Nanobody substitutions against a carbonic anhydrase

The target is carbonic anhydrase from Candidatus Falkowbacteria.

Target sequence: MSHTCNSLLLTCIDFRFNEAIRDWAKEQGLIKDFDLVSLAGAQKNFLDEDTKSVALKQLEISSRLHGIKTVLLVAHQDCGAYGGSKAFASWDEEKAKYAEDLEKAESLIKERFSILAVRKLILTFDANMNVELKEILKP

Starting nanobody, numbered sequentially along its chain: QVQLVETGGGLVQPGGSLRLSCTASGFTVSGKIMTWYRQAPGKQRELVAVIGGKNGYTNYTDSVRGRFTISRDNTKNMVYLQMNSLKPEDTAVYYCNVLSGNSWGQGTQVTVSS

Co-folded model of the target and the binder:
């Protein structure tokens, strides 16, 4: 029985965001239509030689076996692989670093998989510590 | 089936304004990430503006930020793009789509020329 899905969603292992990601995916109509890849540091895995081949392999497999057309790269606020929010002087600086790395990962993905669309998203805490997921475009 | 119909394009002078409309059917736009794209002749389709999430956050590419406004009307199941201070480089066919959408409408032509 063949099976396909439209997207691969790549996110961090950070447990604080699992419910928000699932709820967002349901809201977007992605349930039963995306592969999930959870790797510490999410987008950073494309930029580290130790993890790059593993991250790219997931895209190859999902492309070949499931026919994905879109990669959803999901960064998150206070990411431990970046040293947490305390490693930055401000949220603006932290967000800018995630945006920079998301763009680098996108460039690498498009170079290797020219047919895949890439969408870049960031999970953030609002003023009440609720989680929001927002797409970013060109910084 | 998911269908998207773009309207509101036309010919306008530099500095002018247009309001594009996107009528969605086969799904509800509420809470979905909806995106306006554009494609100029000989170029790849590019993202222009996005609206999404429960609170309707918005974001824009730098070339249109401050000039274009994306919005939606959940009761009419429609998305809009208000385009102000139009420039010749905004000339393109404009499309809307949903994040998970595989179907594209015909688009609506916007031409900015003196």

Every structure and effect on binding described here is predicted by computation, not measured.

Variant 1. What does Tyr57→Phe/Leu99→Ser do to the starting design?

Prediction: It strongly destabilizes the complex. Originally, Tyr57 in CDR2 lies against target Lys134 and Glu135, and Leu99 in CDR3 against target Trp24, Gln28 and Arg119. The variant cannot be placed reliably, and this pair alone does not show which substitution is responsible.

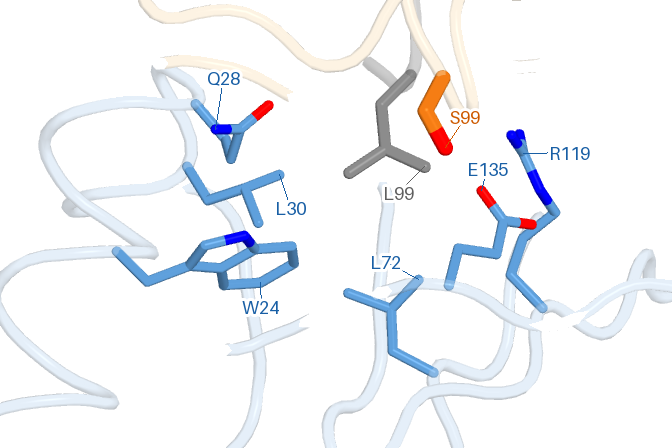
Leu99→Ser overlaid on the earlier pose near target Trp24, Gln28 and Arg119, with the old side chain gray, the new one orange and target residues blue. Dashes in these pictures mark polar contacts in a single prediction; the discussion ignores those that don't recur across predictions.

Variant 2. How does Lys32→Asn fare?

Prediction: It is harmful. Lys32 in CDR1 rests against target Gln28, and the shorter asparagine may not reach as well, though its contacts are uncertain.

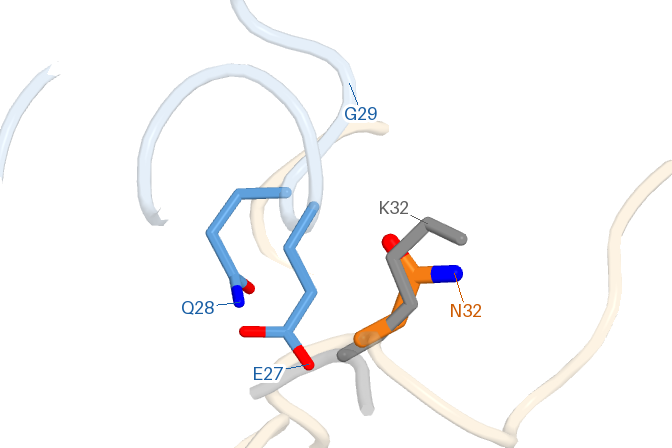
Lys32→Asn overlaid near target Glu27, Gln28 and Gly29.

Variant 3. What follows from Lys54→Leu?

Prediction: The complex is much less stable. Lys54 in CDR2 only grazes target Glu27, and no dependable arrangement emerges with leucine. Losing a positive charge near that acidic residue may matter more than the slight contact suggests.

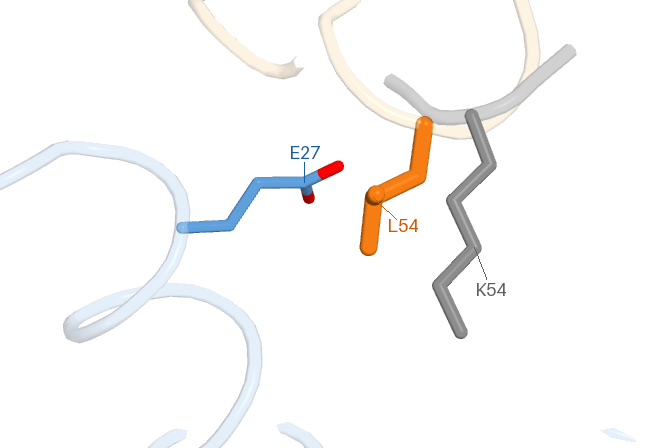
Lys54→Leu overlaid near target Glu27.

Variant 4. What is the effect of Gly31→Ser?

Prediction: It is harmless but brings no clear gain. This CDR1 position keeps its backbone hydrogen bond to target Gln28. Serine also touches target Glu27, whose backbone gains a hydrogen bond from binder Lys32. Despite the added contacts, the starting design remains the running best.

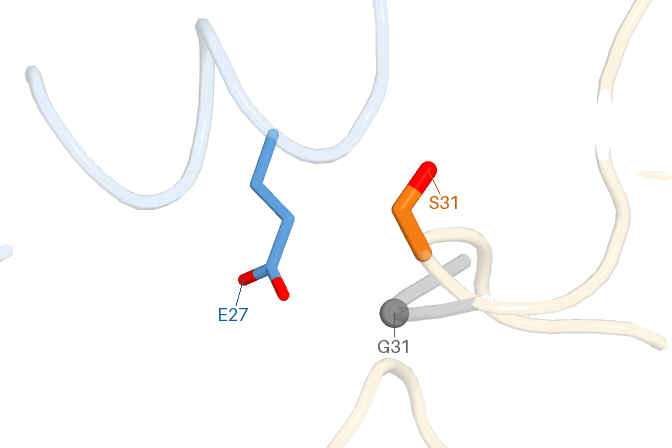
Gly31→Ser beside target Glu27.

Variant 5. What happens with Gly53→Ala?

Prediction: It is very harmful. Gly53 in CDR2 hardly meets target Glu27, and the variant's placement is uncertain, so contacts do not explain the loss. The loop may need a backbone shape that glycine adopts more easily.

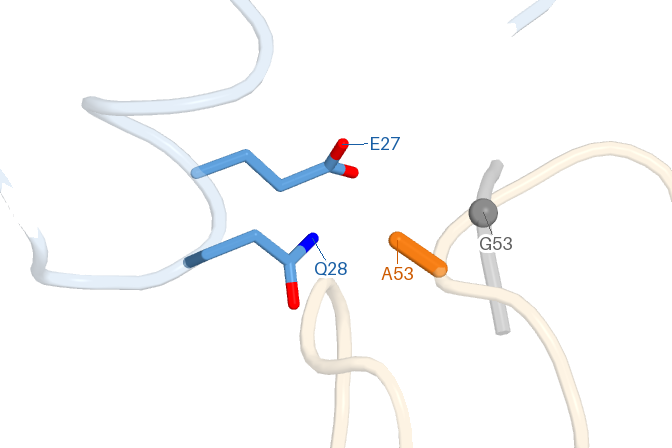
Gly53→Ala overlaid near target Glu27 and Gln28.

Variant 6. How does Leu99→Gln compare with the running best?

Prediction: It greatly destabilizes the complex. Leucine offers a nonpolar surface to target Trp24, Gln28 and Arg119. A polar amide probably suits that patch poorly, though the new contacts cannot be assigned.

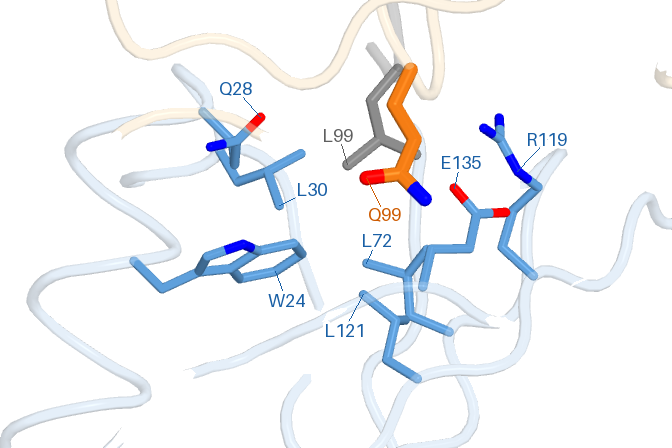
Leu99→Gln overlaid near target Trp24, Gln28 and Arg119.

Variant 7. What comes of Gly31→Leu/Tyr57→Leu?

Prediction: The pair does considerable harm. It adds bulk where the binder's backbone bonds to target Gln28 and removes the ring lying on target Lys134 and Glu135. No trustworthy arrangement results, and either change could be the cause.

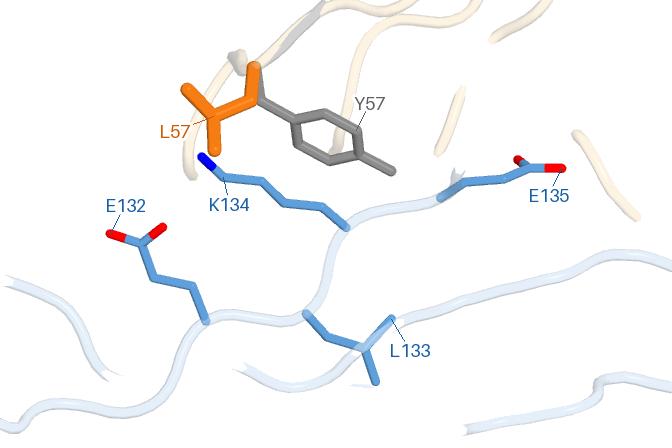
Tyr57→Leu overlaid near target Lys134 and Glu135.

Variant 8. What does Tyr57→Lys do?

Prediction: Stability falls sharply. Tyrosine lies along target Lys134 and Glu135 and hydrogen-bonds to the latter's backbone. The lysine's contacts are unclear, but it lacks a flat face and might be repelled by target Lys134.

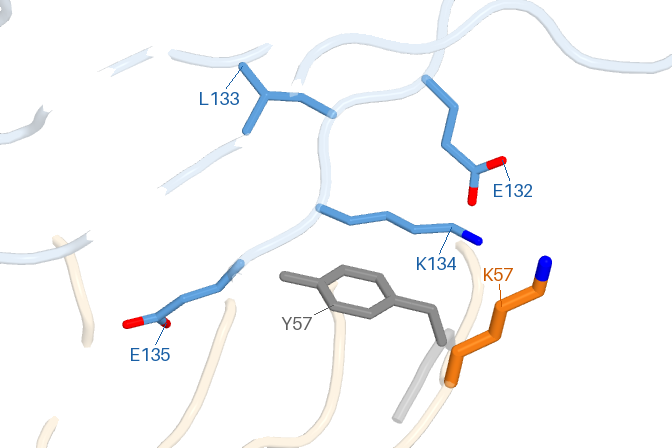
Tyr57→Lys beside target Lys134 and Glu135.

Variant 9. How does Tyr57→Asn fare?

Prediction: It too is very harmful. The nanobody finds no convincing position on the target. Asparagine is uncharged and can hydrogen-bond, which suggests that what is missing is the ring's broad contact with target Lys134 and Glu135.

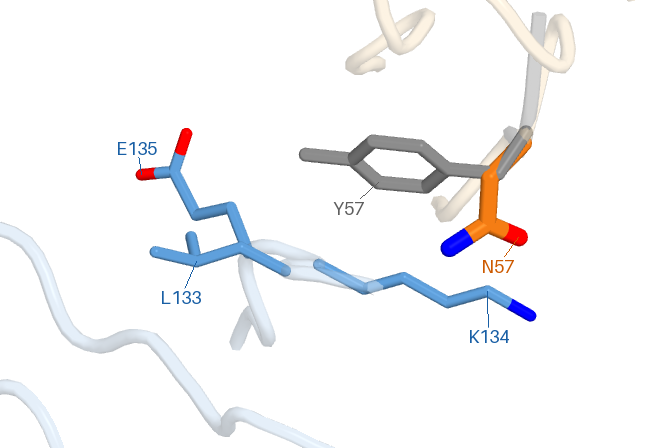
Tyr57→Asn overlaid near target Leu133, Lys134 and Glu135.

Variant 10. What is the effect of Asn55→Asp/Tyr57→Met?

Prediction: Together they strongly destabilize the complex. Asn55 in CDR2 just brushes target Glu132, so aspartate may bring like charges together, while methionine replaces the ring at 57 with a flexible chain. The resulting structure is doubtful, and the two effects cannot be separated.

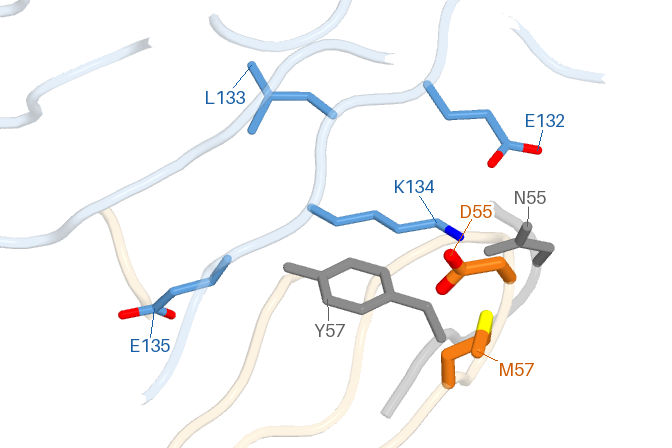
Asn55→Asp/Tyr57→Met beside target Glu132, Lys134 and Glu135.

Variant 11. What happens with Asn55→Tyr?

Prediction: The harm is large. Asparagine's faint contact with target Glu132 does not explain this, and tyrosine's contacts are unresolved. A bulky ring may not fit this part of the loop.

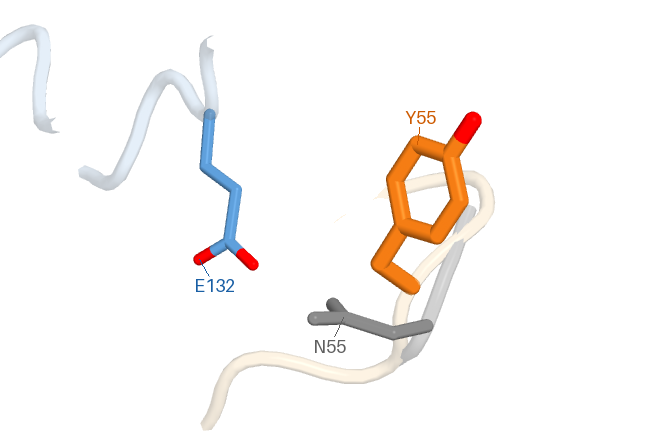
Asn55→Tyr overlaid near target Glu132.

Variant 12. What follows from Tyr57→Phe?

Prediction: It is helpful, and the variant becomes the running best. Phenylalanine stays against target Lys134 and Glu135 without the hydrogen bond, so the ring appears to matter more than the hydroxyl. Binder Lys54, Asn59 and Leu99 gain contact with target Glu27, Leu137 and Leu72, respectively, while binder Ile33 and Thr61 lose their packing against target Gln28 and Leu137. This result points to Leu99→Ser as the likely problem in variant 1.

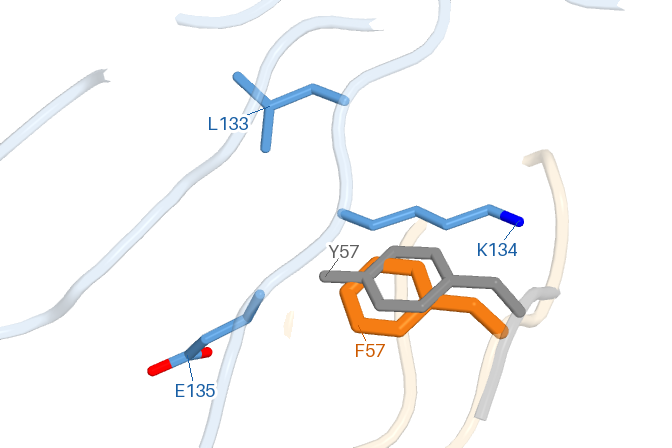
Tyr57→Phe beside target Leu133, Lys134 and Glu135.

Variant 13. With Phe57 carried forward, what does Ile33→Thr/Ser100→Leu do?

Prediction: The complex is greatly destabilized. Ile33 in CDR1 touches target Trp24 and bonds through its backbone to target Gln28, while Ser100 in CDR3 hydrogen-bonds to target Ser7. The variant gives up nonpolar surface at one site and a hydroxyl at the other. Either loss could explain why it has no reliable fit.

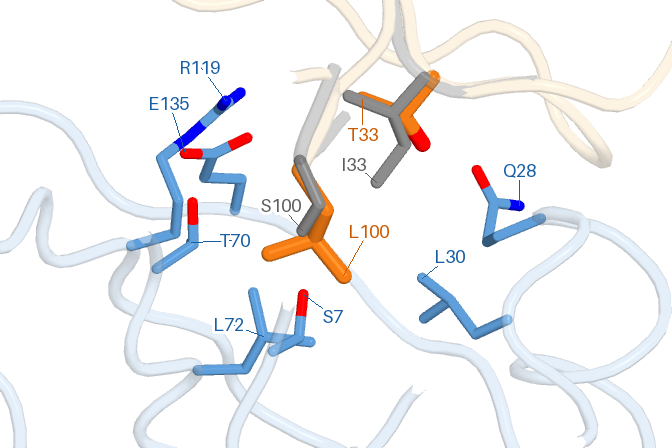
Ile33→Thr/Ser100→Leu overlaid near target Ser7, Gln28 and Arg119.

Variant 14. How does Asn59→Asp fare?

Prediction: It stabilizes the complex and joins Phe57 in the running best. This CDR2 residue still touches target Leu137, and its hydrogen bond moves from the backbone of target Glu135 to that of Leu137. A carboxylate is a good acceptor for a backbone NH, which may explain the gain. Binder Ser100 also trades its bond to target Ser7 for one to the Gln28 backbone, while binder Lys54 and Leu99 ease away from target Glu27 and Leu72.

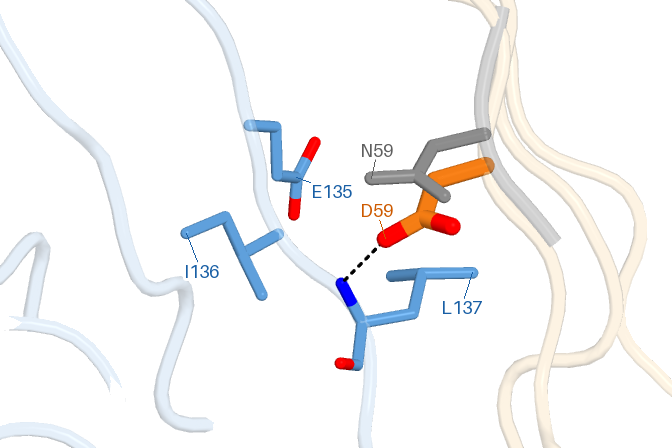
Asn59→Asp beside target Glu135, Ile136 and Leu137.

Variant 15. What comes of Lys32→His?

Prediction: It is severely harmful. In the running best, Lys32 lies against target Glu27 and Gln28. Histidine's contacts cannot be established, but like asparagine it is shorter and largely uncharged, so reach or charge may be what counts.

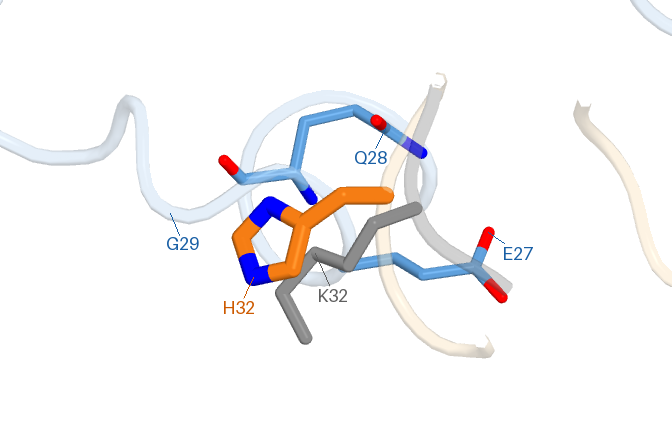
Lys32→His overlaid near target Glu27, Gln28 and Gly29.

Variant 16. What is the effect of Lys54→Arg/Phe57→Trp?

Prediction: The pair is helpful, and both enter the running best. Arginine forms a salt bridge with target Glu27, which lysine scarcely reaches, and tryptophan lays a larger ring against target Lys134 and Glu135. Binder Ile33 loses contact with target Trp24. Both substitutions make chemical sense, but neither is tested alone.

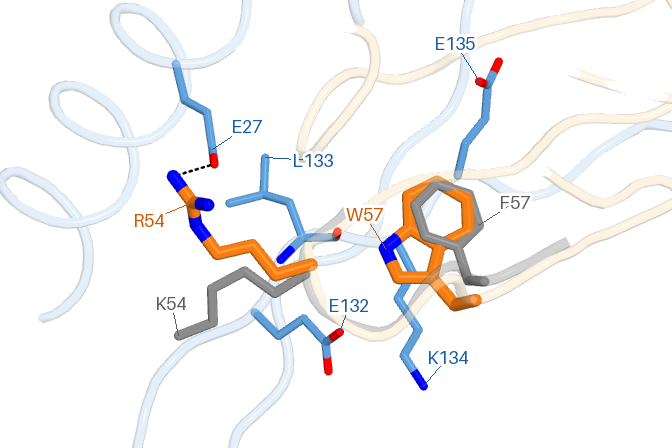
Lys54→Arg/Phe57→Trp beside target Glu27, Lys134 and Glu135.

Variant 17. What does Gly31→Ser/Leu99→Tyr do?

Prediction: Stability drops steeply. The variant's contacts are uncertain. Since Gly31→Ser is harmless in the starting design, suspicion falls on tyrosine, which may be too large or polar for leucine's place among target Trp24, Gln28 and Arg119.

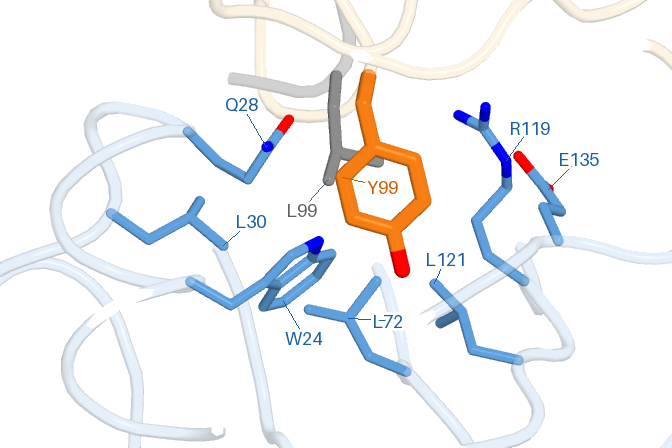
Leu99→Tyr overlaid near target Trp24, Gln28 and Arg119.

Variant 18. How does Lys32→Leu compare with the running best?

Prediction: It strongly destabilizes the complex. Lys32 now only skims target Glu27 and Gln28, whereas leucine settles against Gln28. Binder Ile33 and Leu99 regain contact with target Trp24 and Leu72, but Leu99 leaves target Gln28, and binder Ser100 and Asn102 lose their hydrogen bonds to target Gln28 and Asn6. The lost charge and the disturbed CDR3 contacts may outweigh the new packing.

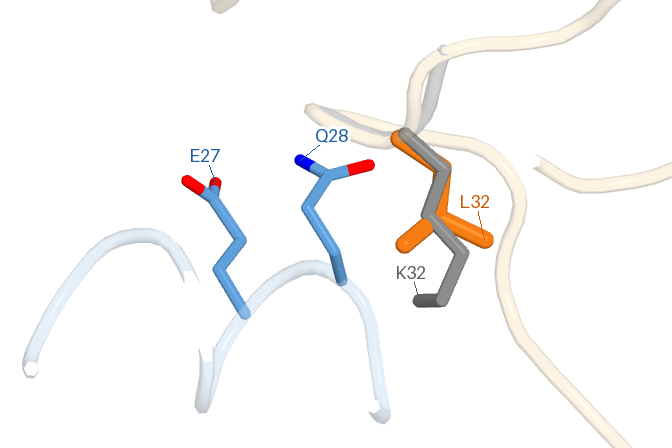
Lys32→Leu beside target Glu27 and Gln28.

The best design overall is variant 16, which carries Lys54→Arg/Tyr57→Trp/Asn59→Asp relative to the start. It is predicted to form a much more stable complex, and its interface is modelled with confidence.

Final sequence: QVQLVETGGGLVQPGGSLRLSCTASGFTVSGKIMTWYRQAPGKQRELVAVIGGRNGWTDYTDSVRGRFTISRDNTKNMVYLQMNSLKPEDTAVYYCNVLSGNSWGQGTQVTVSS

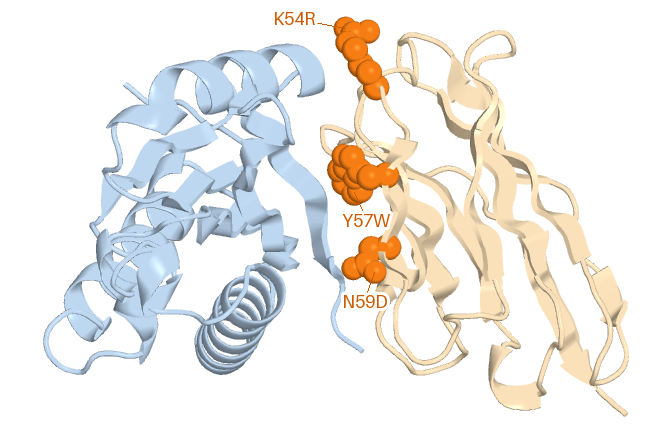
The whole final complex, with the target pale blue, the binder pale orange and the side chains that differ from the start as orange spheres.

Against this target, the predictions favor an aromatic ring at binder position 57, lying on the target strand at Lys134 and Glu135, and aspartate at 59, bonded to the backbone of target Leu137. They also favor a positive side chain at 54 near target Glu27, with arginine supported only alongside Trp57.

Around the target helix bearing Trp24, Glu27 and Gln28, they favor keeping lysine at binder position 32, glycine at 53 and leucine at 99, with glycine or serine at 31. The final model also holds target Gln28 through hydrogen bonds from binder Ser100 and the backbones of Gly31 and Ile33. Binder Thr35, Tyr37 and Leu47 meet target Arg119, though no variant tests them.

The predictions argue against nonaromatic residues at 57, polar or bulky replacements at 99, tyrosine at 55 and removal of the positive charge at 32 or 54. Light contact does not make a position free to change, since several of the large predicted losses come from residues that hardly reach the target.